The target was the HTH marR-type domain-containing protein from Secundilactobacillus.

Target sequence: MTEINFTDSLYFASVRFTKILTKRCTQQFKRAALSPACAFILMSLNGDDTTTPTQLADILSVDQSTITRSLNQLEQRTLIKRENAGRHVVVSLTIDGRQLQPTLARLWTDLNRSYQTMFTVNDESQLCALLKSSLTRALKE

Starting binder sequence: SSDEERKALKKLLKTVLKMLKEALKTDDKEEAKAALEAAQAVKQAYYQYLDENPDLYDDDEKELVELFAEVLDLAAALRKKENQ

The two are predicted to dock like this:
Amino acid sequence: MTEINFTDSLYFASVRFTKILTKRCTQQFKRAALSPACAFILMSLNGDDTTTPTQLADILSVDQSTITRSLNQLEQRTLIKRENAGRHVVVSLTIDGRQLQPTLARLWTDLNRSYQTMFTVNDESQLCALLKSSLTRALKE
Amino acid sequence: SSDEERKALKKLLKTVLKMLKEALKTDDKEEAKAALEAAQAVKQAYYQYLDENPDLYDDDEKELVELFAEVLDLAAALRKKENQ
């Protein structure tokens, strides 16, 4: 009887790899007392522009419930504000939110540098390229 | 040094946390205002610390991060209480 090798499968290899990336990402933004979703929302907002919760969900490829929880946390910490603009709610940065963006950008850069150290720069670049091309192929089917 | 900065910041966070906890127990609006102003000031000091110390990733920073998160949470609770 042949034993099943889960670790050599694409599915389980991807799950394990994503868990490692996610753990590092979560640890990094925890330094600013933010979840990754909260940090990405702040990083995606332009200072003078407004955005809707639906647009943020689309940009970040996350569901509405995750966006809603993250916006609530960010508003409680006075990093964003939400206002009615006719039939829609719009999201914009506060002064404190804008002032935090350089710190978040540095945390993001340092996170990506840590991935490069873990996997080497060449392997990280090849993995990214393969994932992008594979995703493009998978979405056309 | 970064060790001295961490020590001073921990002490400041603990002081602000105490102010926030006391303000949450009372209905004294001047205490609440003072606690929220202190929380805002320490938030800015903490973000400056992060900008100056990009590679600190150890157990000593864990307590600092936990204190900071608690200050943010209590300040949010106090702002909500003051708006009711």
């Amino acid at each position: 009887m042949t034993e099943i090798n889960f670790t050599d499968s694409l599915y389980f290899a991807s799950v394990r790899f994503t868990k490692i990336l996610t753990k590092r990402c979560t640890q990094q933004f925890k330094r600013a007392a933010l979840s990754p979703a909260c940090a990405f929302i702040l990083m995606s907002l332009n200072g003078d522009d407004t955005t809707t919760p639906t647009q943020l969900a689309d940009i970040l490829s996350v569901d509405q419930s995750t966006i809603t929880r993250s916006l609530n946390q960010l508003e409680q910490r006075t990093l964003i504000k939400r206002e009615n603009a006719g039939r829609h709610v719009v999201v914009s940065l506060t002064i404190d939110g804008r002032q935090l963006q350089p710190t978040l950008a540095r945390l993001w850069t340092d996170l990506n540098r840590s991935y490069q150290t873990m996997f080497t720069v060449n392997d990280e670049s090849q993995l990214c390229a393969l994932l992008k091309s594979s995703l493009t192929r998978a979405l056309k089917e | 040094s970064s060790d001295e900065e961490r020590k001073a910041l921990k002490k400041l966070l603990k002081t602000v946390l105490k102010m926030l906890k006391e303000a949450l127990k009372t209905d004294d609006k001047e205490e609440a205002k003072a606690a929220l102003e202190a929380a805002q000031a320490v938030k800015q000091a903490y973000y400056q610390y992060l900008d100056e110390n990009p590679d600190l990733y150890d157990d000593d920073e864990k307590e600092l991060v936990e204190l900071f998160a608690e200050v943010l949470d209590l300040a949010a609770a106090l702002r909500k209480k003051e708006n009711q």

All structures and outcomes here were predicted computationally, not measured, and real binding may differ.

## Mutant 1: A69L

Computed against the running best, then the starting design, A69L was negative for binding. Ala69, in binder helix 3, had only grazed target Ala33 and Arg77, and with leucine there the binder could not be placed reliably. The site may lack room for a large branched side chain. Alanine was kept.

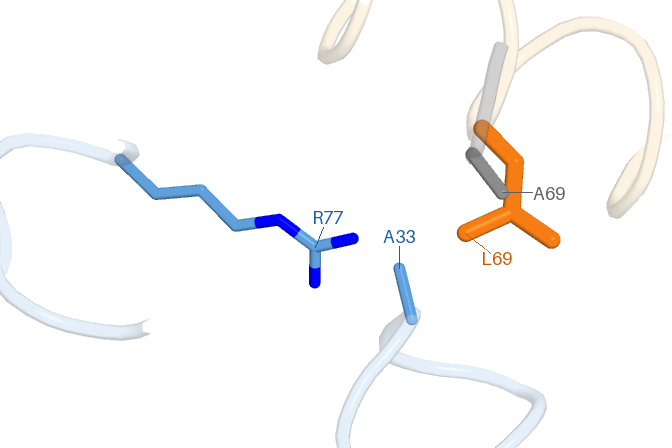
A69L beside target Ala33 and Arg77, with the old side chain in gray, the new one in orange and target residues in blue. Dashes in these pictures mark polar contacts in a single prediction; the description keeps to bonds found in a majority of the models.

## Mutant 2: L50A

The L50A mutant showed greatly reduced predicted binding to the target. Leu50, in binder helix 2, had rested against target Arg31, Ala32 and Thr103, whereas alanine gave no dependable model of the complex. A lone methyl group probably could not fill the space between these residues. The edit was dropped.

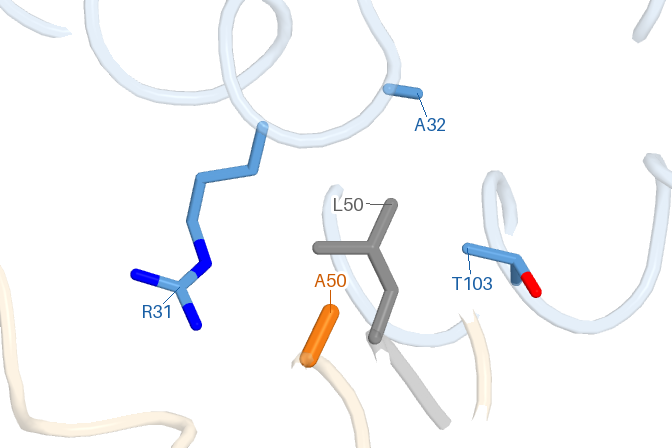
L50A with target Arg31, Ala32 and Thr103.

## Mutant 3: L50D

Under L50D, the binder's predicted affinity moved sharply downward. The binding mode became uncertain, so no new contacts could be assigned. Although target Arg31 offered a positive charge nearby, aspartate is short and costly to remove from water, and it probably could not replace leucine's nonpolar packing. Leucine stayed.

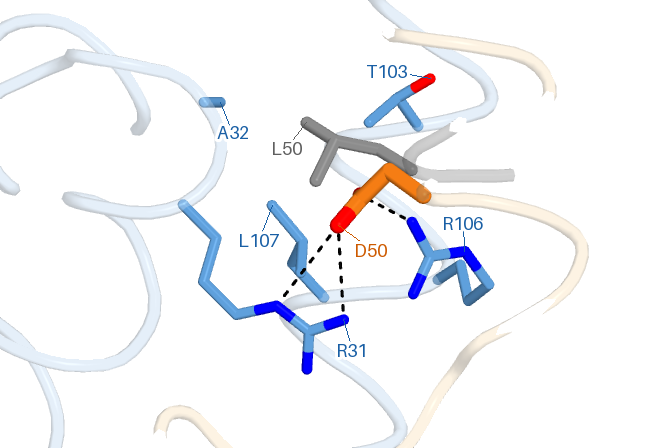
L50D with target Arg31, Ala32, Thr103, Arg106 and Leu107.

## Mutant 4: L50E

Compared with the running best, L50E was computed to be strongly negative for binding. Glutamate reaches farther than aspartate, yet it too left the binder without a reliable placement, and it was discarded. The patch formed by target Arg31, Ala32 and Thr103 appeared to need hydrophobic bulk more than a countercharge.

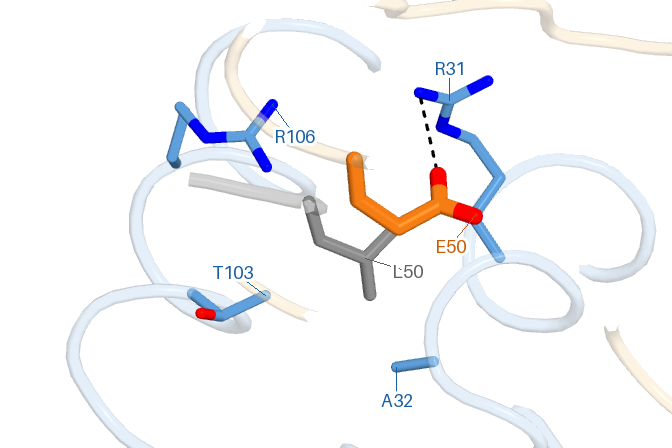
L50E with target Arg31, Ala32, Thr103 and Arg106.

## Mutant 5: L50I

The L50I mutant showed essentially unchanged binding in the model. Isoleucine still met target Arg31 and Thr103 but exchanged Ala32 for Leu107. Elsewhere, binder Tyr46 gained packing against target Arg31, and binder Arg79 lost its hydrogen bond to the backbone of target Gln76. Set beside the alanine and acidic mutants, this suggested that position 50 needed a sizeable nonpolar side chain, with some latitude in shape. The edit was not adopted.

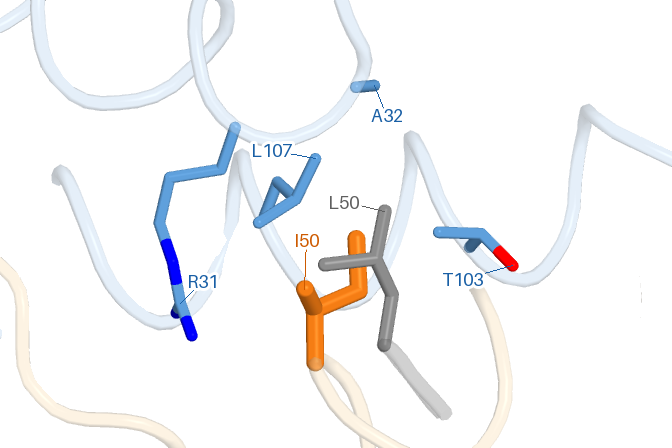
L50I with target Arg31, Ala32, Thr103 and Leu107.

## Mutant 6: D55G

Under D55G, predicted affinity rose substantially. Asp55, in the loop between binder helices 2 and 3, had made only marginal contact with target Asp110. Glycine formed backbone hydrogen bonds with target Gln28, Arg31 and Asp110. Binder Leu56 also settled against target Asp110, and the backbone of binder Tyr57 bonded to target Gln28, while binder Asp51 lost its backbone bond to target Arg106.

Removing a negative charge near target Asp110 may have relieved repulsion, and glycine's conformational freedom may have let the loop approach more closely. This mutant became the running best.

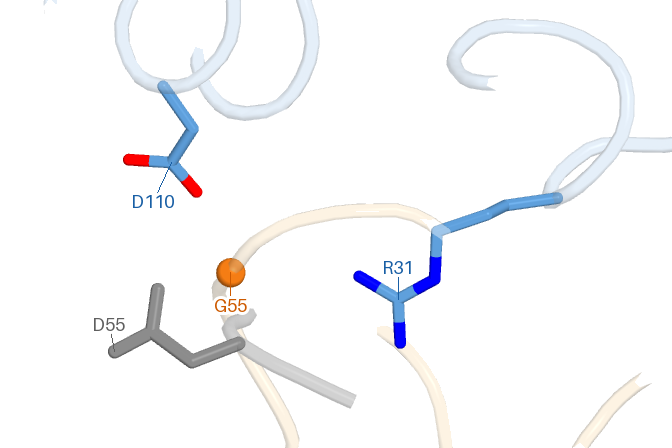
D55G with target Arg31 and Asp110.

## Mutant 7: A75R

Computed against the running best, now carrying D55G, A75R was flat for binding. Ala75 in binder helix 3 had no consistent partner, whereas arginine hydrogen-bonded to target Thr78. Binder Arg79 also bonded to Thr78, but gave up its packing there and its bond to the backbone of target Gln76. The gains and losses may have cancelled, and alanine was retained.

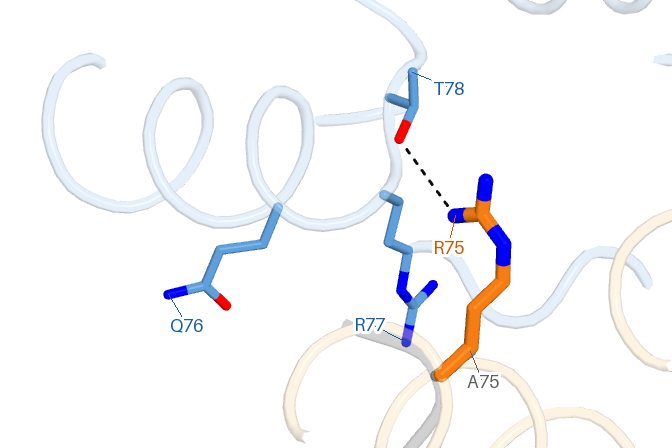
A75R with target Gln76, Arg77 and Thr78.

## Mutant 8: D51E

The D51E mutant showed about the same predicted binding as the running best. Asp51, in binder helix 2, had formed a hydrogen bond with target Thr103 and a salt bridge with target Arg106. The longer glutamate made no lasting contact, although binder Pro54 came to lie against Arg106. The polar links may have been worth little, since water competes for such groups, or the new packing may have compensated. Aspartate was kept.

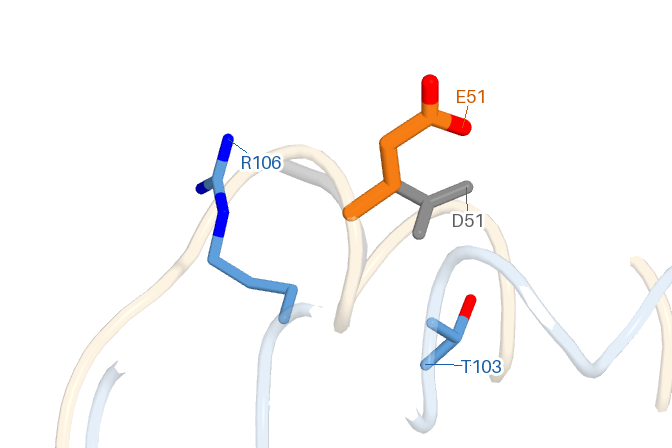
D51E with target Thr103 and Arg106.

## Mutant 9: E61Y

Under E61Y, the modelled affinity moved downward. Glu61, in binder helix 3, had formed a salt bridge with target Arg31. Tyrosine both hydrogen-bonded to that arginine and lay against it, but these neutral contacts apparently did not make up for the lost charge pair. The edit was rejected.

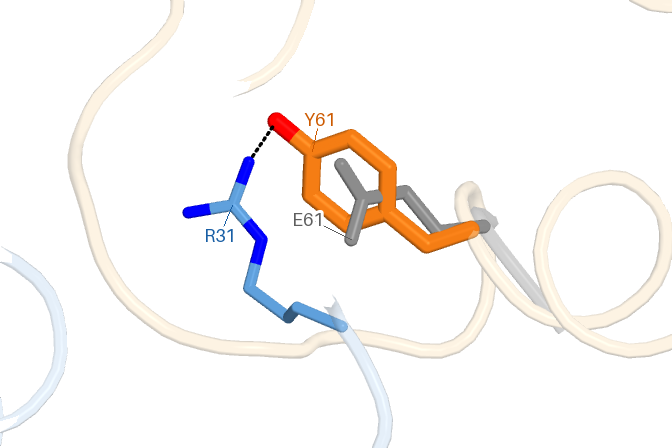
E61Y with target Arg31.

## Mutant 10: Y47L

Relative to the running best, Y47L was computed to be neutral for binding. Leucine preserved this helix 2 position's contact with target Leu100, suggesting that an aromatic ring was not essential. Binder Leu50 lost contact with target Ala32, and hydrogen bonds disappeared from binder Asp51 to target Thr103 and from binder Arg79 to the target Gln76 backbone. The contacts did not explain why these losses cost so little. Tyrosine stayed.

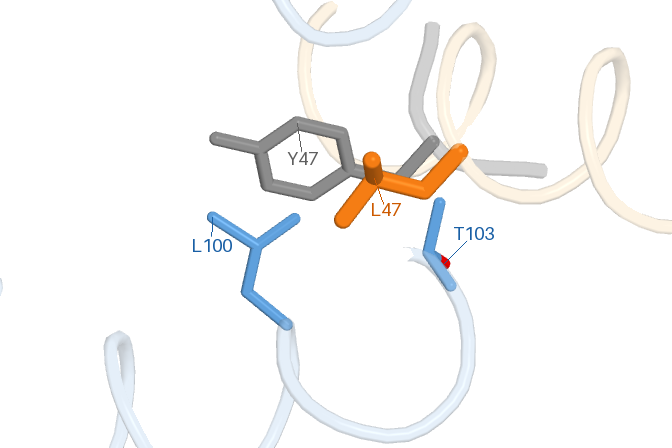
Y47L with target Leu100 and Thr103.

## Mutant 11: V65L

The V65L mutant showed reduced predicted binding. In the running best, Val65 of binder helix 3 sat against target Lys30, and leucine reached both Lys30 and Arg31. The added contact did not account for the decline, though the longer side chain may have crowded target Arg31, which had other binder partners. Valine was retained.

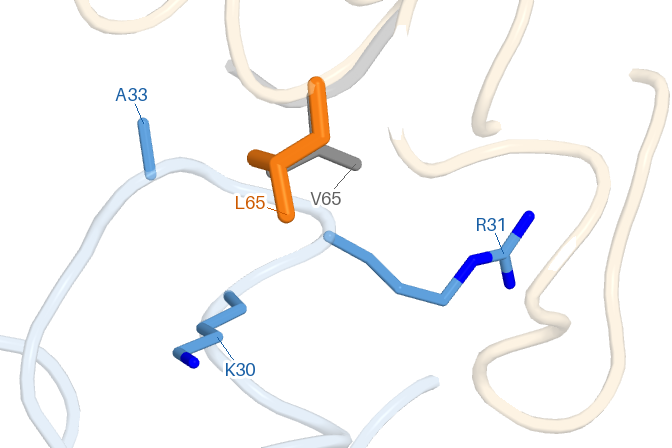
V65L with target Lys30, Arg31 and Ala33.

## Mutant 12: D51N

Under D51N, the expected affinity hardly moved. Asparagine kept the hydrogen bond to target Thr103 and replaced the salt bridge to target Arg106 with a backbone hydrogen bond. Binder Pro54 again gained contact with Arg106. A negative charge thus seemed dispensable at binder position 51. The edit was not carried forward.

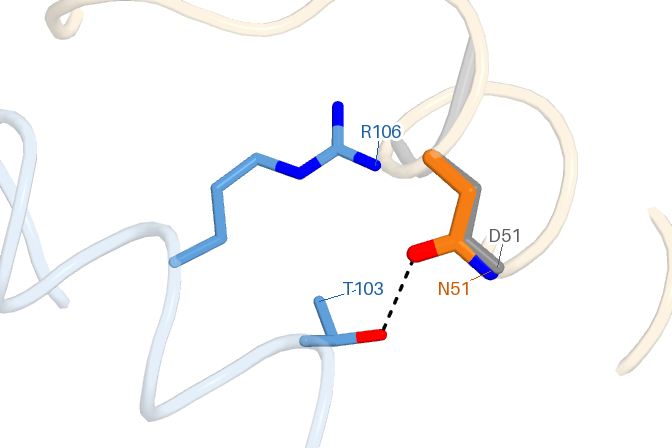
D51N with target Thr103 and Arg106.

## Mutant 13: A76G

Computed against the running best, A76G was flat for binding. Ala76 in binder helix 3 had leaned on target Gln76, which glycine scarcely reached, and binder Asp51 regained a backbone hydrogen bond to target Arg106. The alanine methyl group appeared to contribute little, but removing it brought no advantage, so it stayed.

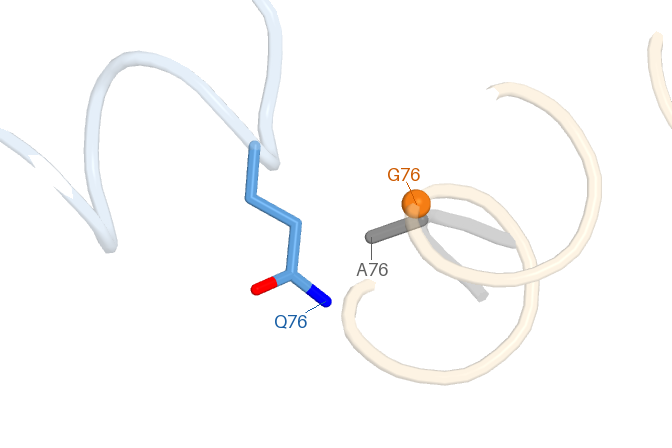
A76G with target Gln76.

## Mutant 14: D51Y

The D51Y mutant showed no clear change in predicted binding. Tyrosine gave up the polar links to target Thr103 and Arg106 and lay against target Pro102. Binder Lys43 gained a hydrogen bond to the backbone of target Arg77 and packing with target Asp96. Binder Pro54 met target Arg106, while binder Arg79 lost its packing with target Thr78. With acidic, amide and aromatic replacements faring alike, position 51 appeared permissive. Aspartate remained.

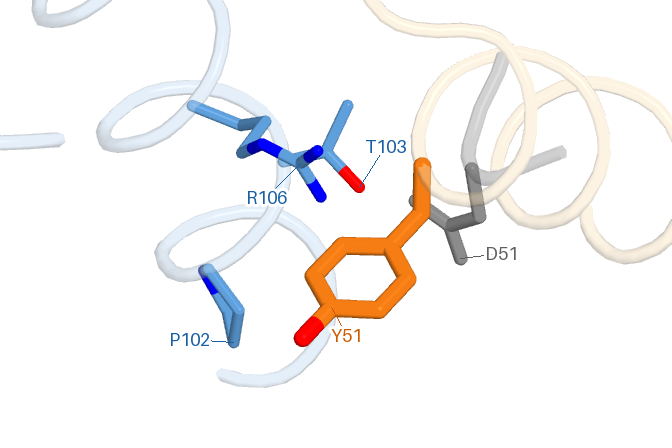
D51Y with target Pro102, Thr103 and Arg106.

## Mutant 15: L72Y

Under L72Y, predicted affinity fell steeply. Leu72, in binder helix 3, had rested against target Arg77, and tyrosine kept that contact while also reaching target Leu79. However, binder Leu50 parted from target Ala32, binder Leu56 parted from target Asp110, and binder Arg79 lost its bond to the target Gln76 backbone. The larger, more polar side chain may have shifted the binder's seating as far away as the loop. The edit was discarded.

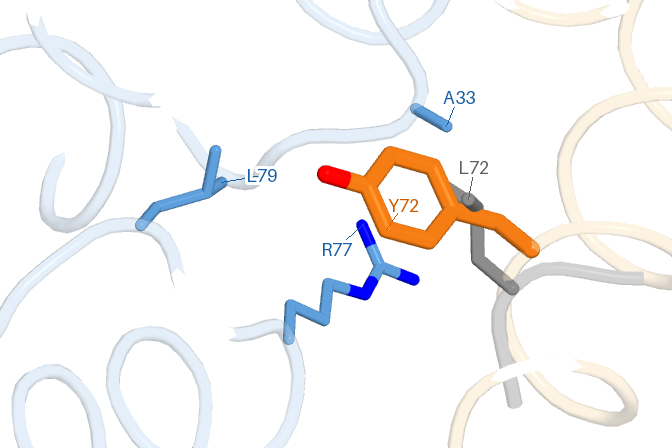
L72Y with target Ala33, Arg77 and Leu79.

## Mutant 16: L56F

Compared with the running best, L56F was computed to be positive for binding. Leu56, in the binder loop, had contacted target Asp110 and Ser114. Phenylalanine kept Ser114, left Asp110 and spread across target Arg24, Gln27, Gln28 and Leu111. Its broad ring probably suited a surface offering a leucine and the carbon stems of long polar side chains. The edit joined D55G in the new running best.

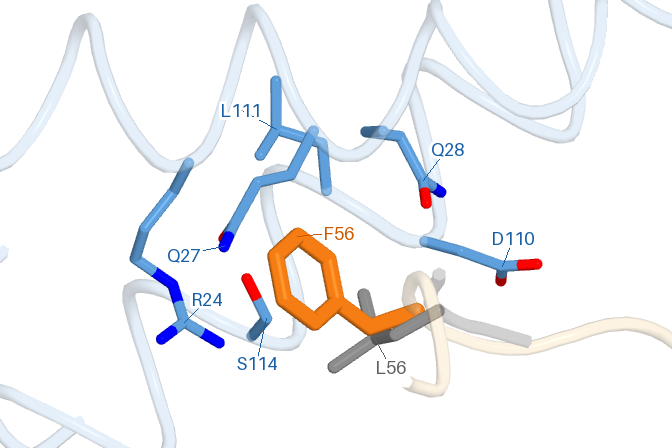
L56F with target Arg24, Gln27, Gln28, Asp110, Leu111 and Ser114.

## Mutant 17: D58H

The D58H mutant showed essentially unchanged computed binding. Neither aspartate nor histidine at this binder loop position engaged the target consistently, which probably explained the indifference. Removing a negative charge from the loop was therefore not helpful at every position. The edit was set aside.

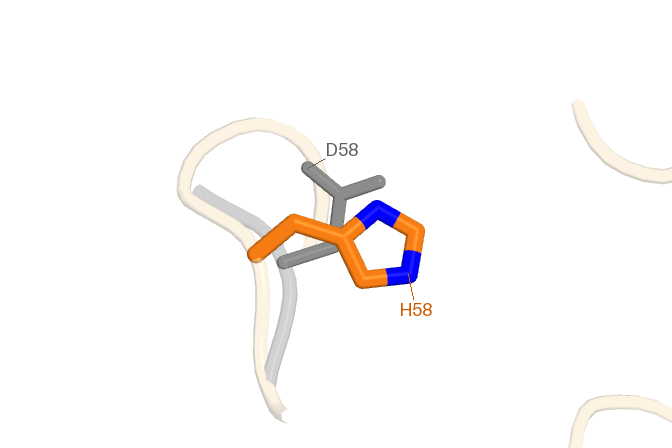
D58H, with no target residue near enough to be drawn.

## Mutant 18: A69S

Under A69S, the predicted affinity stayed about level. Binder Ala69 had brushed target Ala33, and serine lightly touched both Ala33 and Arg77, while binder Phe68 lost contact with target Ala32. Tolerance of serine but not leucine suggested that small size mattered more than polarity here. Alanine was kept.

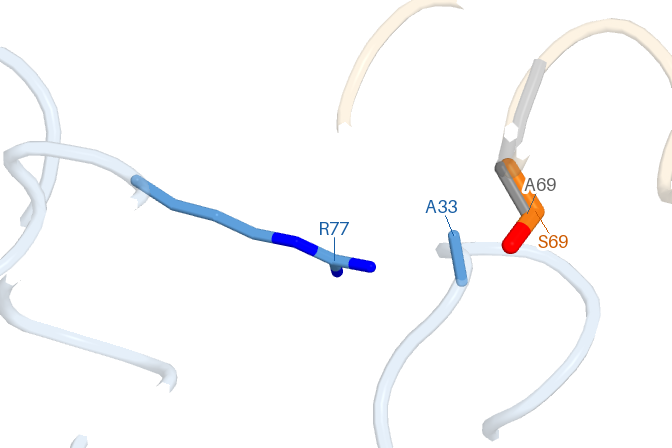
A69S with target Ala33 and Arg77.

## Mutant 19: K80N

Computed against the running best, K80N was neutral for binding. Lys80 in binder helix 3 had no persistent target partner, and asparagine only skimmed target Gln76. Binder Phe56 lost contact with target Gln27, as did binder Phe68 with target Ala32, without evident cost. Position 80 seemed peripheral, and the edit was not adopted.

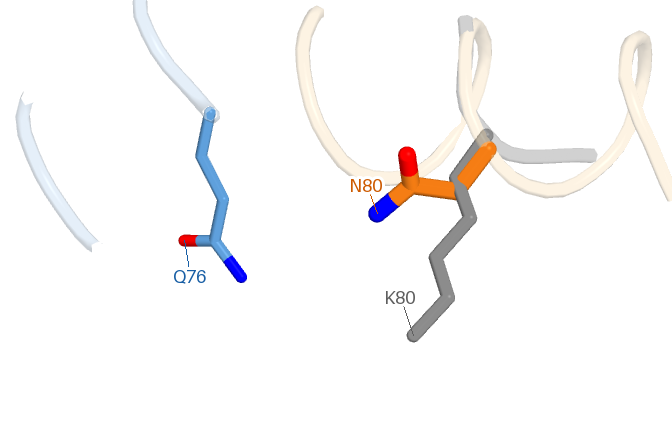
K80N with target Gln76.

## Final design and target preferences

The best design overall carried D55G and L56F. Its interface was modelled with confidence, and it was predicted to bind far better than the starting design.

Final binder sequence: SSDEERKALKKLLKTVLKMLKEALKTDDKEEAKAALEAAQAVKQAYYQYLDENPGFYDDDEKELVELFAEVLDLAAALRKKENQ

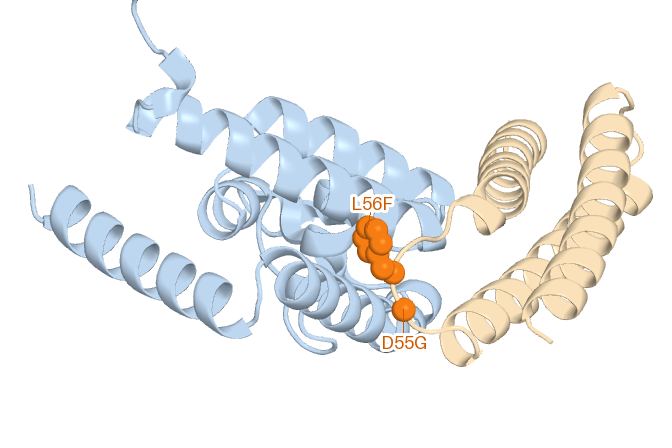
The final complex, with the target in pale blue, the binder in pale orange and the D55G and L56F edits as orange spheres.

The predictions favored a binder whose loop fitted closely against the target's helices. Glycine at binder position 55 made backbone hydrogen bonds to target Gln28, Arg31 and Asp110. With that glycine present, an aromatic ring at position 56 covered the surface around target Arg24 and Leu111.

Around target Arg31, the predictions favored leucine or isoleucine at binder position 50, a salt-bridging glutamate at 61 and a compact valine at 65, beside target Lys30. Near target Ala33 and Arg77, they favored a small residue at binder position 69 and leucine over tyrosine at 72. The final model also held salt bridges from binder Lys43 to target Asp96 and from binder Asp73 to target Arg77, along with contacts from binder Tyr46, Asn53, Tyr57, Phe68 and Arg79, but none of these residues was edited directly.

Binder positions 47, 51, 58, 75, 76 and 80 accepted the edits tried without predicted benefit. The changes to avoid, according to the predictions, were alanine or an acid at position 50, aspartate at 55, trading the charge at 61 for tyrosine, and added bulk at 65, 69 or 72, even where the larger side chain touched more of the target.